Designing a minibinder against Escherichia coli PriB

A proline in a loop marked the site on the Escherichia coli replication restart protein PriB, with lysine-bearing strands nearby. The starting design was a helical minibinder of 76 residues. All structures and binding effects here were model predictions, and experiments might show something different.

Target sequence: TNRLVLSGTVCRAPLRKVSPSGIPHCQFVLEHRSVQEEAGFHRQAWCQMPVIVSGHENQAITHSITVGSRITVQGFISCHKAKNGLSKMVLHAEQIELIDSGD

Starting binder: SVRVIFEVLERNPEDESLRRFLRGLGLSDDDAEIIINTADMGYDENFAAEVLVFLAKRLGGPSIEEVIRRLRRGLQ

A model of the two together, with the target as the first chain:
């Protein structure tokens, strides 16, 4: 099983491209911070996860996303190569939910 | 195999070098930019497969195997 659910704040602005197959993609970075219990102690958890949203069906919600947006992303992870030759882990979004600001 | 695409990208890390390589295969400027701009987001085997199919279509219909041979020739 490859299923990840991550909530956080968008910390890098969405970038949009259309692939050679004509599929739209939107990429941004999701920053997660929380306190987790582990082995009887509290651990601060922090990460900056690259997220890619692919396909025509999923693009509409990405237009509501800016730096500072609070969202929950559900999908799967996979490694990609960056142009500098280093590998990076990317969360492929299947579902995105904007977190209500509580108004 | 899609490994040839990885080699092309690794041998041409600068956009202008990659553009020149793709133009040498016969791609238009616009088609080359599609590959260049999408590769900037990062790439994997799925992207490489997309590029092979795209090249076959945009170069006027050579088979995937012929595209691979042309790519390898361009790397020499």
């Amino acid at each position: 099983t490859n299923r990840l659910v991550l909530s956080g704040t968008v910390c890098r602005a969405p970038l949009r491209k259309v692939s050679p197959s004509g599929i739209p993609h939107c990429q941004f970075v999701l920053e997660h911070r929380s306190v987790q219990e582990e082995a009887g102690f509290h651990r601060q958890a922090w990460c900056q996860m690259p997220v890619i949203v692919s396909g025509h069906e999923n693009q509409a919600i990405t237009h509501s996303i800016t730096v500072g947006s609070r969202i929950t992303v559900q999908g799967f992870i996979s490694c990609h190569k960056a142009k500098n030759g280093l590998s990076k882990m990317v969360l492929h979004a299947e579902q995105i939910e904007l977190i209500d600001s509580g108004d | 195999s899609v490994r040839v695409i990885f080699e092309v990208l690794e041998r041409n890390p600068e956009d202008e070098s990659l553009r020149r390589f793709l133009r040498g295969l016969g791609l238009s400027d616009d088609d080359a930019e599609i590959i260049i701009n999408t590769a900037d987001m990062g790439y994997d085997e799925n992207f490489a497969a997309e590029v092979l199919v795209f090249l076959a279509k945009r170069l006027g219909g050579p088979s995937i195997e012929e595209v691979i041979r042309r790519l390898r020739r361009g790397l020499q």

At the start, the binder's Ile34, Thr38, Phe47 and Phe54 gathered around target Pro20, while binder Met41 and Tyr43 lay against the strands.

The first variant put aspartate in place of Ala39 in helix 3 and serine in place of Glu50 in helix 4, and predicted binding was about the same. Ser50 gave up hydrogen bonds to target Ser19 and Ser21, and Asp39 only grazed PriB. Binder Asp40 switched its salt bridge from target Lys83 to Lys17 and gained backbone hydrogen bonds, perhaps compensating. Neither change was kept.

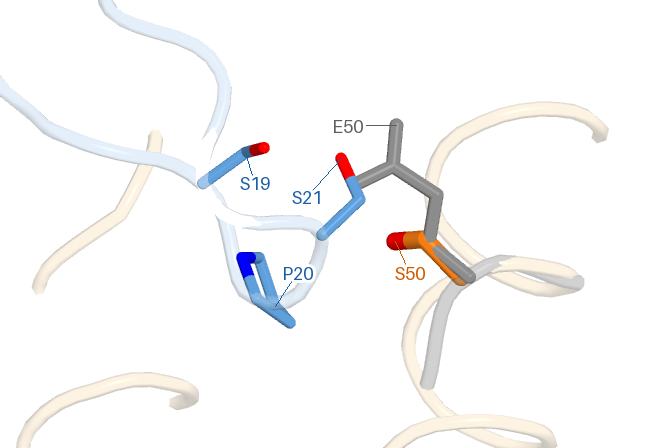
Serine in place of Glu50 near target Ser19, Pro20 and Ser21, with the old side chain gray, the new one orange and target residues blue. The close-ups each come from a single predicted structure, whose polar contacts are dashed; the text follows the consensus of the predictions, so the two can differ.

Phenylalanine in place of Met41, with aspartate in place of Gly42, came out behind in the prediction. Met41, ending helix 3, had rested on target Lys17, His25 and Gln27, while Gly42, in the following loop, had skimmed target His80, Lys81 and Lys88. The variant could not be placed reliably, so its contacts offered no explanation.

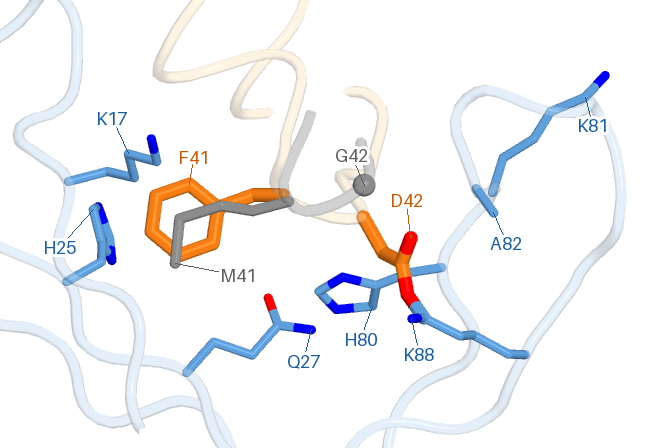
Phenylalanine and aspartate in place of Met41 and Gly42, near target Lys17, His25, Gln27 and His80.

With glycine in place of Asn37 and serine in place of Ala39, both in helix 3, predicted binding was stronger. Position 37 lost most of its contact with target Lys17, Ser39 gained a hydrogen bond to target Lys83, and binder Met41 reached target Arg16. A small hydroxyl plausibly suited the lysine's amino group, though neither change was tested alone. This became the best design so far.

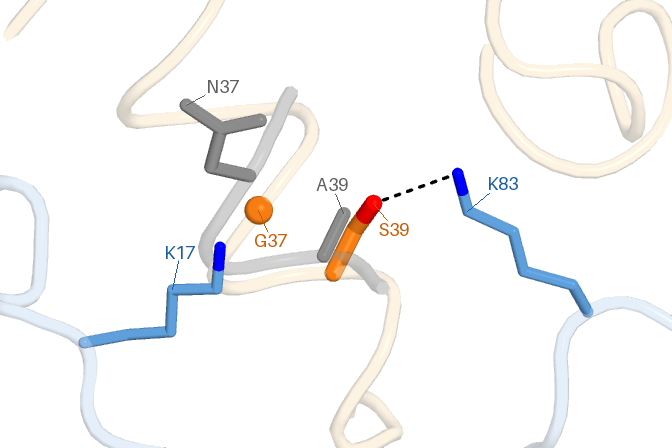
Glycine and serine in place of Asn37 and Ala39, with target Lys17 and Lys83.

Asparagine in place of Gly42 and threonine in place of Glu50 left the next variant far behind that design in the prediction. Its binding position was uncertain. Threonine may have been too short to reach target Ser19 and Ser21 as glutamate had, or the binder's loop may have needed glycine's flexibility.

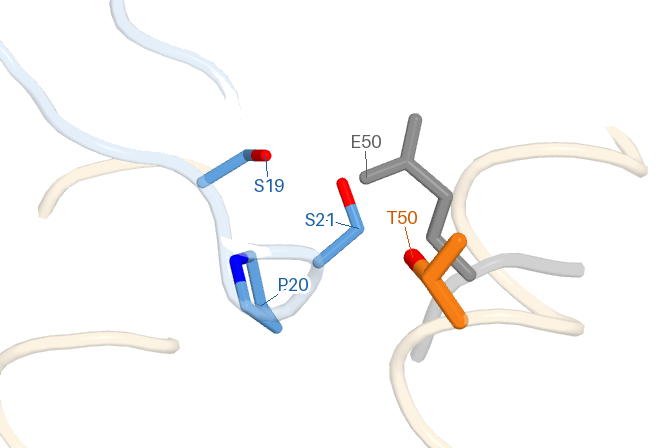
Threonine in place of Glu50, beside target Ser19, Pro20 and Ser21.

Helix 3 then took aspartate in place of Gly37, valine in place of Ser39 and phenylalanine in place of Met41. Predicted binding was weaker. Asp37 made a backbone hydrogen bond with target Lys17, and Phe41 touched target Leu15 instead of Arg16. However, valine had no hydroxyl to offer target Lys83, and binder Thr38 lost its hydrogen bond to the backbone of target Val18. Those losses may have outweighed the gains.

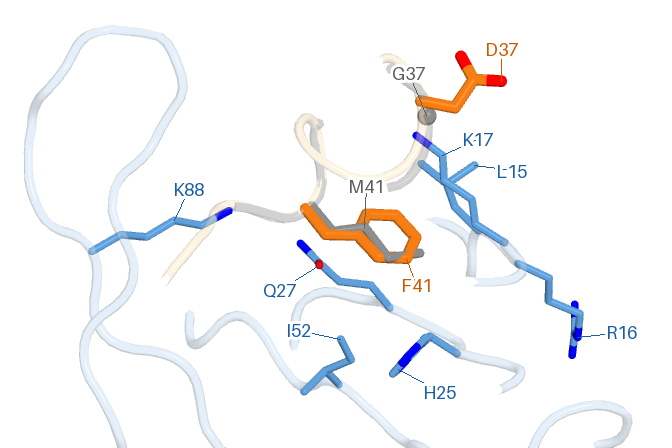
Phenylalanine and aspartate in place of Met41 and Gly37, near target Leu15, Lys17, His25 and Gln27.

A variant with asparagine in place of Asp40 and alanine in place of Gly74 came out slightly ahead in the prediction and was carried forward. In helix 3, Asn40 replaced a salt bridge to target Lys83 with a hydrogen bond, and binder Asp15 also lost its bridge to that lysine. Neutral partners apparently sufficed there. Ala74 had no lasting target contact, but might have steadied helix 5, since alanine favors helices more than glycine does.

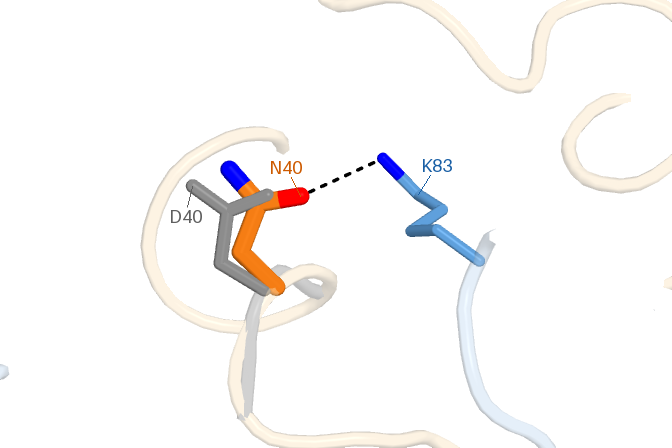
Asparagine in place of Asp40, beside target Lys83.

Predicted binding weakened with aspartate in place of both Gly37 and Asn40. Asp37 contacted target Lys17, Asp40 formed salt bridges with target Lys17 and Lys83, and binder Asp15 regained its bridge. Meanwhile, binder Met41 lost contact with target Arg16 and a backbone hydrogen bond to target Gln27. The added charge pairs may not have repaid that disturbance and the cost of shedding water.

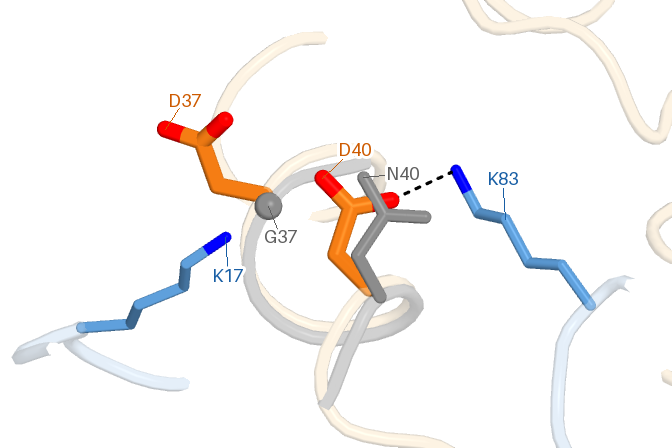
Aspartate in place of Asn40 and Gly37, with target Lys17 and Lys83.

Next came aspartate in place of both Glu14 and Gly37, plus phenylalanine in place of Tyr43, which fell far behind in the prediction. Loop position 14 had no steady contact before or after. Phe43, also in a loop, kept the backbone pairing with target Lys81 and added contact with target Ala82. Asp37 leaned on target Lys17, and binder Met41 suffered the same losses as in the previous variant. These contacts did not explain so large a drop.

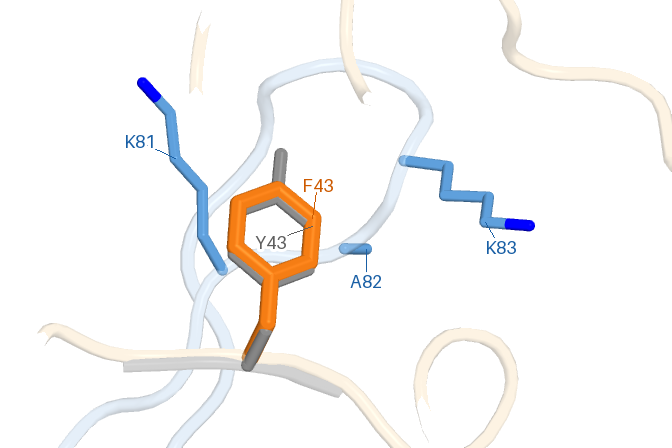
Phenylalanine in place of Tyr43, against target Lys81, Ala82 and Lys83.

Aspartate in place of Ser39, together with tyrosine in place of Gly42, made predicted binding much weaker. Ser39 had hydrogen-bonded to target Lys83, but the new contacts could not be trusted. One possibility was that a bulky ring did not fit where glycine had passed close to the target strands.

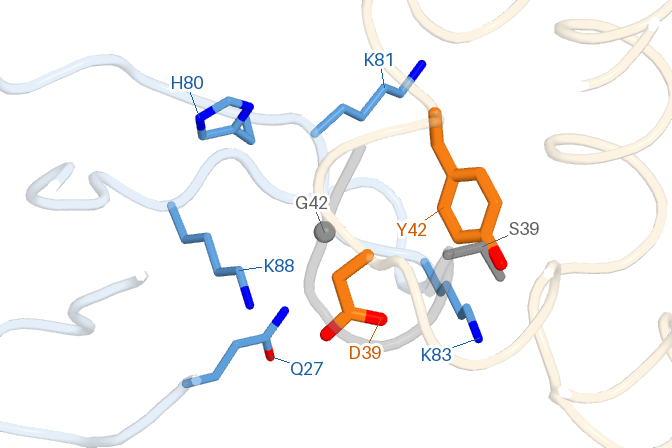
Aspartate and tyrosine in place of Ser39 and Gly42, near target His80, Lys81, Lys83 and Lys88.

The variant with aspartate in place of Ile36 and methionine in place of Asp44 came out far behind in the prediction, with no dependable placement. Ile36 had made no lasting target contact, and loop residue Asp44 had only brushed target Cys79 and His80. The cause may have lain within the binder, since aspartate supports a helix and a hydrophobic core poorly.

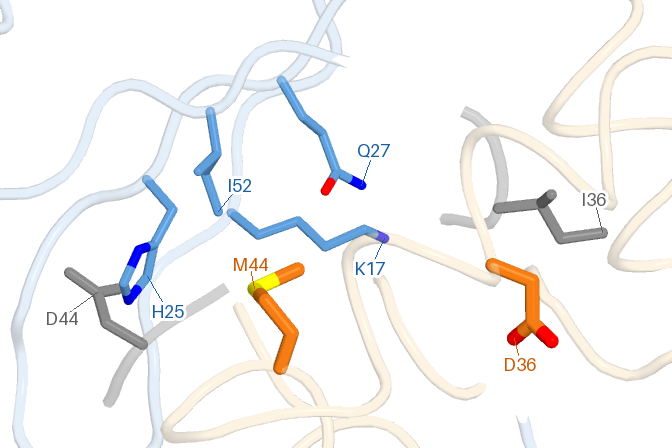
Methionine and aspartate in place of Asp44 and Ile36, with the old binder overlaid on the new pose near target Lys17, His25, Gln27 and Ile52.

In helix 4, valine in place of Phe47 and leucine in place of Phe54 gave much weaker predicted binding. Both rings had lain against target Pro20, and aromatic faces generally pair well with proline. The smaller side chains probably covered it less well or loosened the binder's core, though the modelled complex was too uncertain to tell.

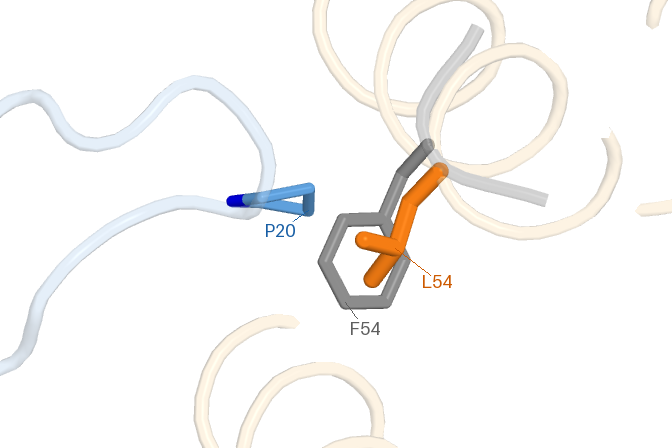
Leucine in place of Phe54, beside target Pro20.

Another variant combined glutamate in place of Asp15, tryptophan in place of Thr38 and tyrosine in place of Glu50. The prediction put it far behind, without a reliable arrangement. Asp15, in helix 2, had scarcely reached target Lys83, whereas Thr38 and Glu50 had fitted against the target from Ser19 to Ser21. Large rings may have crowded that stretch.

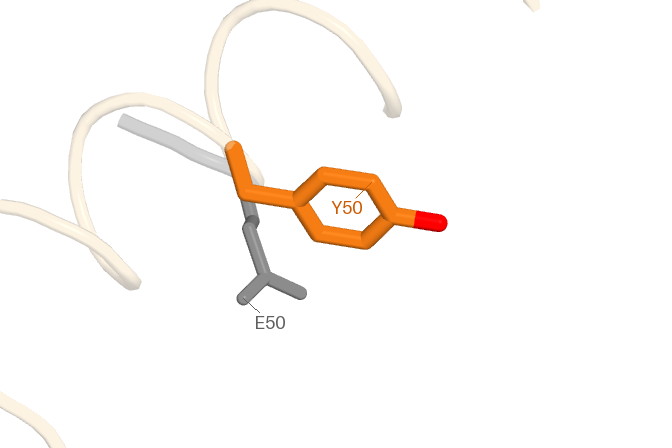
Tyrosine in place of Glu50, with the old binder overlaid on the new pose and no target residue near enough to draw.

Tyrosine in place of Asn12, with arginine in place of both Gly24 and Lys57, made predicted binding slightly stronger, and all three were kept. Loop residue Asn12 had grazed target Lys83, but neither Tyr12 nor the arginines, in helices 2 and 4, held a steady target contact. The interface left this small gain unexplained.

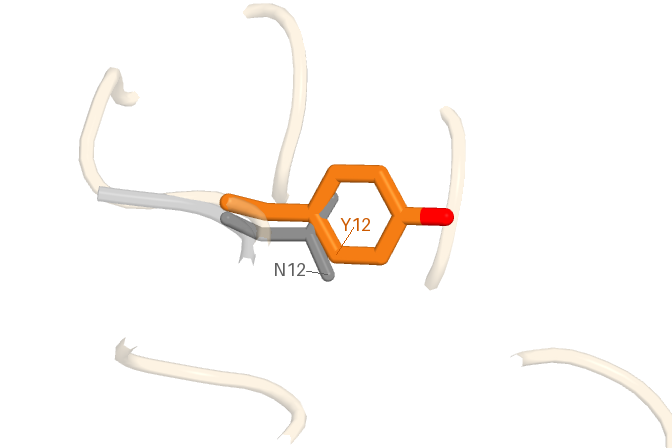
Tyrosine in place of Asn12, with no target residue near enough to draw.

With aspartate in place of Asn40, phenylalanine in place of Met41 and aspartate in place of Tyr43, the variant came out far behind the best design so far in the prediction. No trustworthy complex emerged. Asp43 could not have matched the ring's broad contact with target Lys81 and Lys83, but the other changes, both seen in earlier setbacks, might also have contributed.

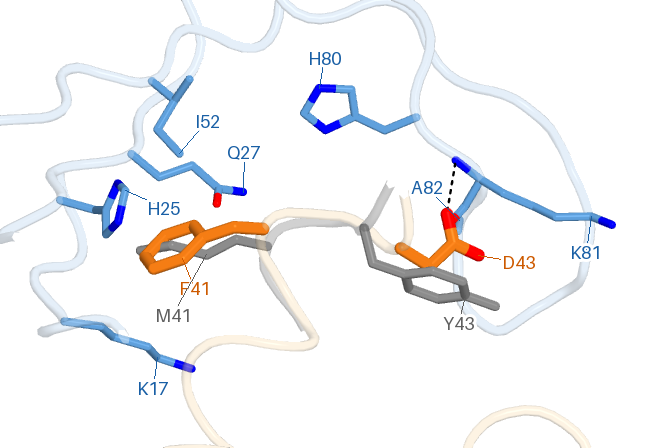
Phenylalanine and aspartate in place of Met41 and Tyr43, near target Lys17, His25, Gln27 and Lys81.

Tyrosine in place of Thr38 and glutamate in place of Gly42 produced much weaker predicted binding. Thr38 had sat against target Ser19 and Pro20, and Gly42 close to the strands. The new contacts were uncertain, but crowding would fit the other variants that enlarged either position.

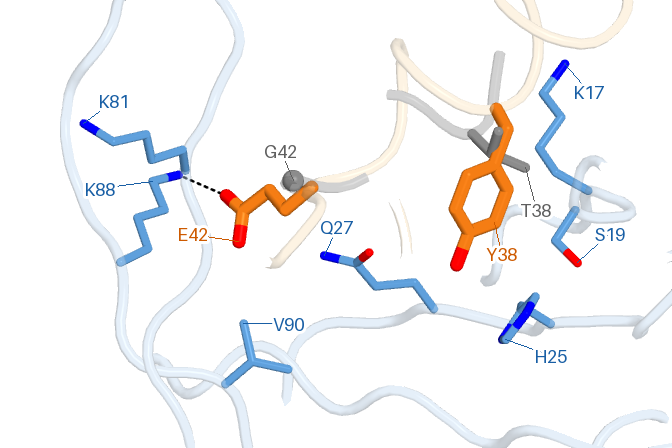
Tyrosine and glutamate in place of Thr38 and Gly42, near target Lys17, Ser19, Lys81 and Lys88.

The best design overall was the thirteenth variant, carrying Tyr12, Arg24, Gly37, Ser39, Asn40, Arg57 and Ala74. It came out far ahead of the start in the prediction, and its interface was modelled with moderate confidence.

Final binder: SVRVIFEVLERYPEDESLRRFLRRLGLSDDDAEIIIGTSNMGYDENFAAEVLVFLARRLGGPSIEEVIRRLRRALQ

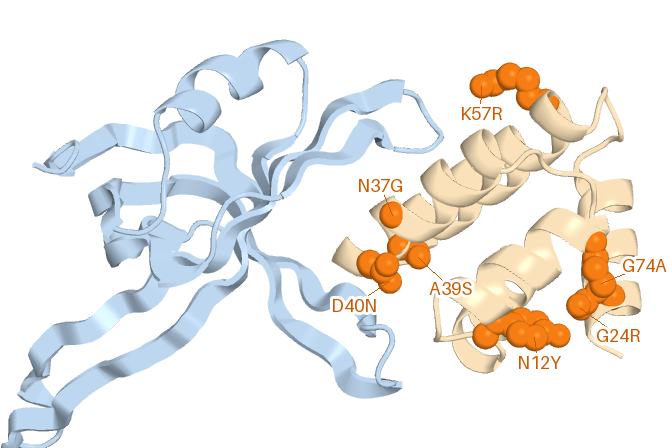
The final complex, with PriB pale blue, the binder pale orange and side chains that differ from the start as orange spheres.

Since changes always came in groups, the lessons for single positions remained inferences. Around target Pro20, the predictions favored a binder with aromatic Phe47 and Phe54, hydrophobic Ile34 and compact Thr38. Binder Glu50 bonded to the flanking target serines, although one variant lost it without predicted cost. Along the strands, the favored binder kept flexible Met41 against target Lys17, His25 and Gln27, and met target Lys81 with Tyr43's ring and backbone, Phe6's ring and Glu10's charge. For target Lys83, it offered neutral, polar Ser39 and Asn40.

The predictions went against variants that replaced binder Gly42, put large rings at 38 or 41, shrank the phenylalanines at 47 and 54, or placed aspartate at 36, 37 or 43. Despite the site's many lysines, they favored close fit and neutral hydrogen bonds over added negative charge.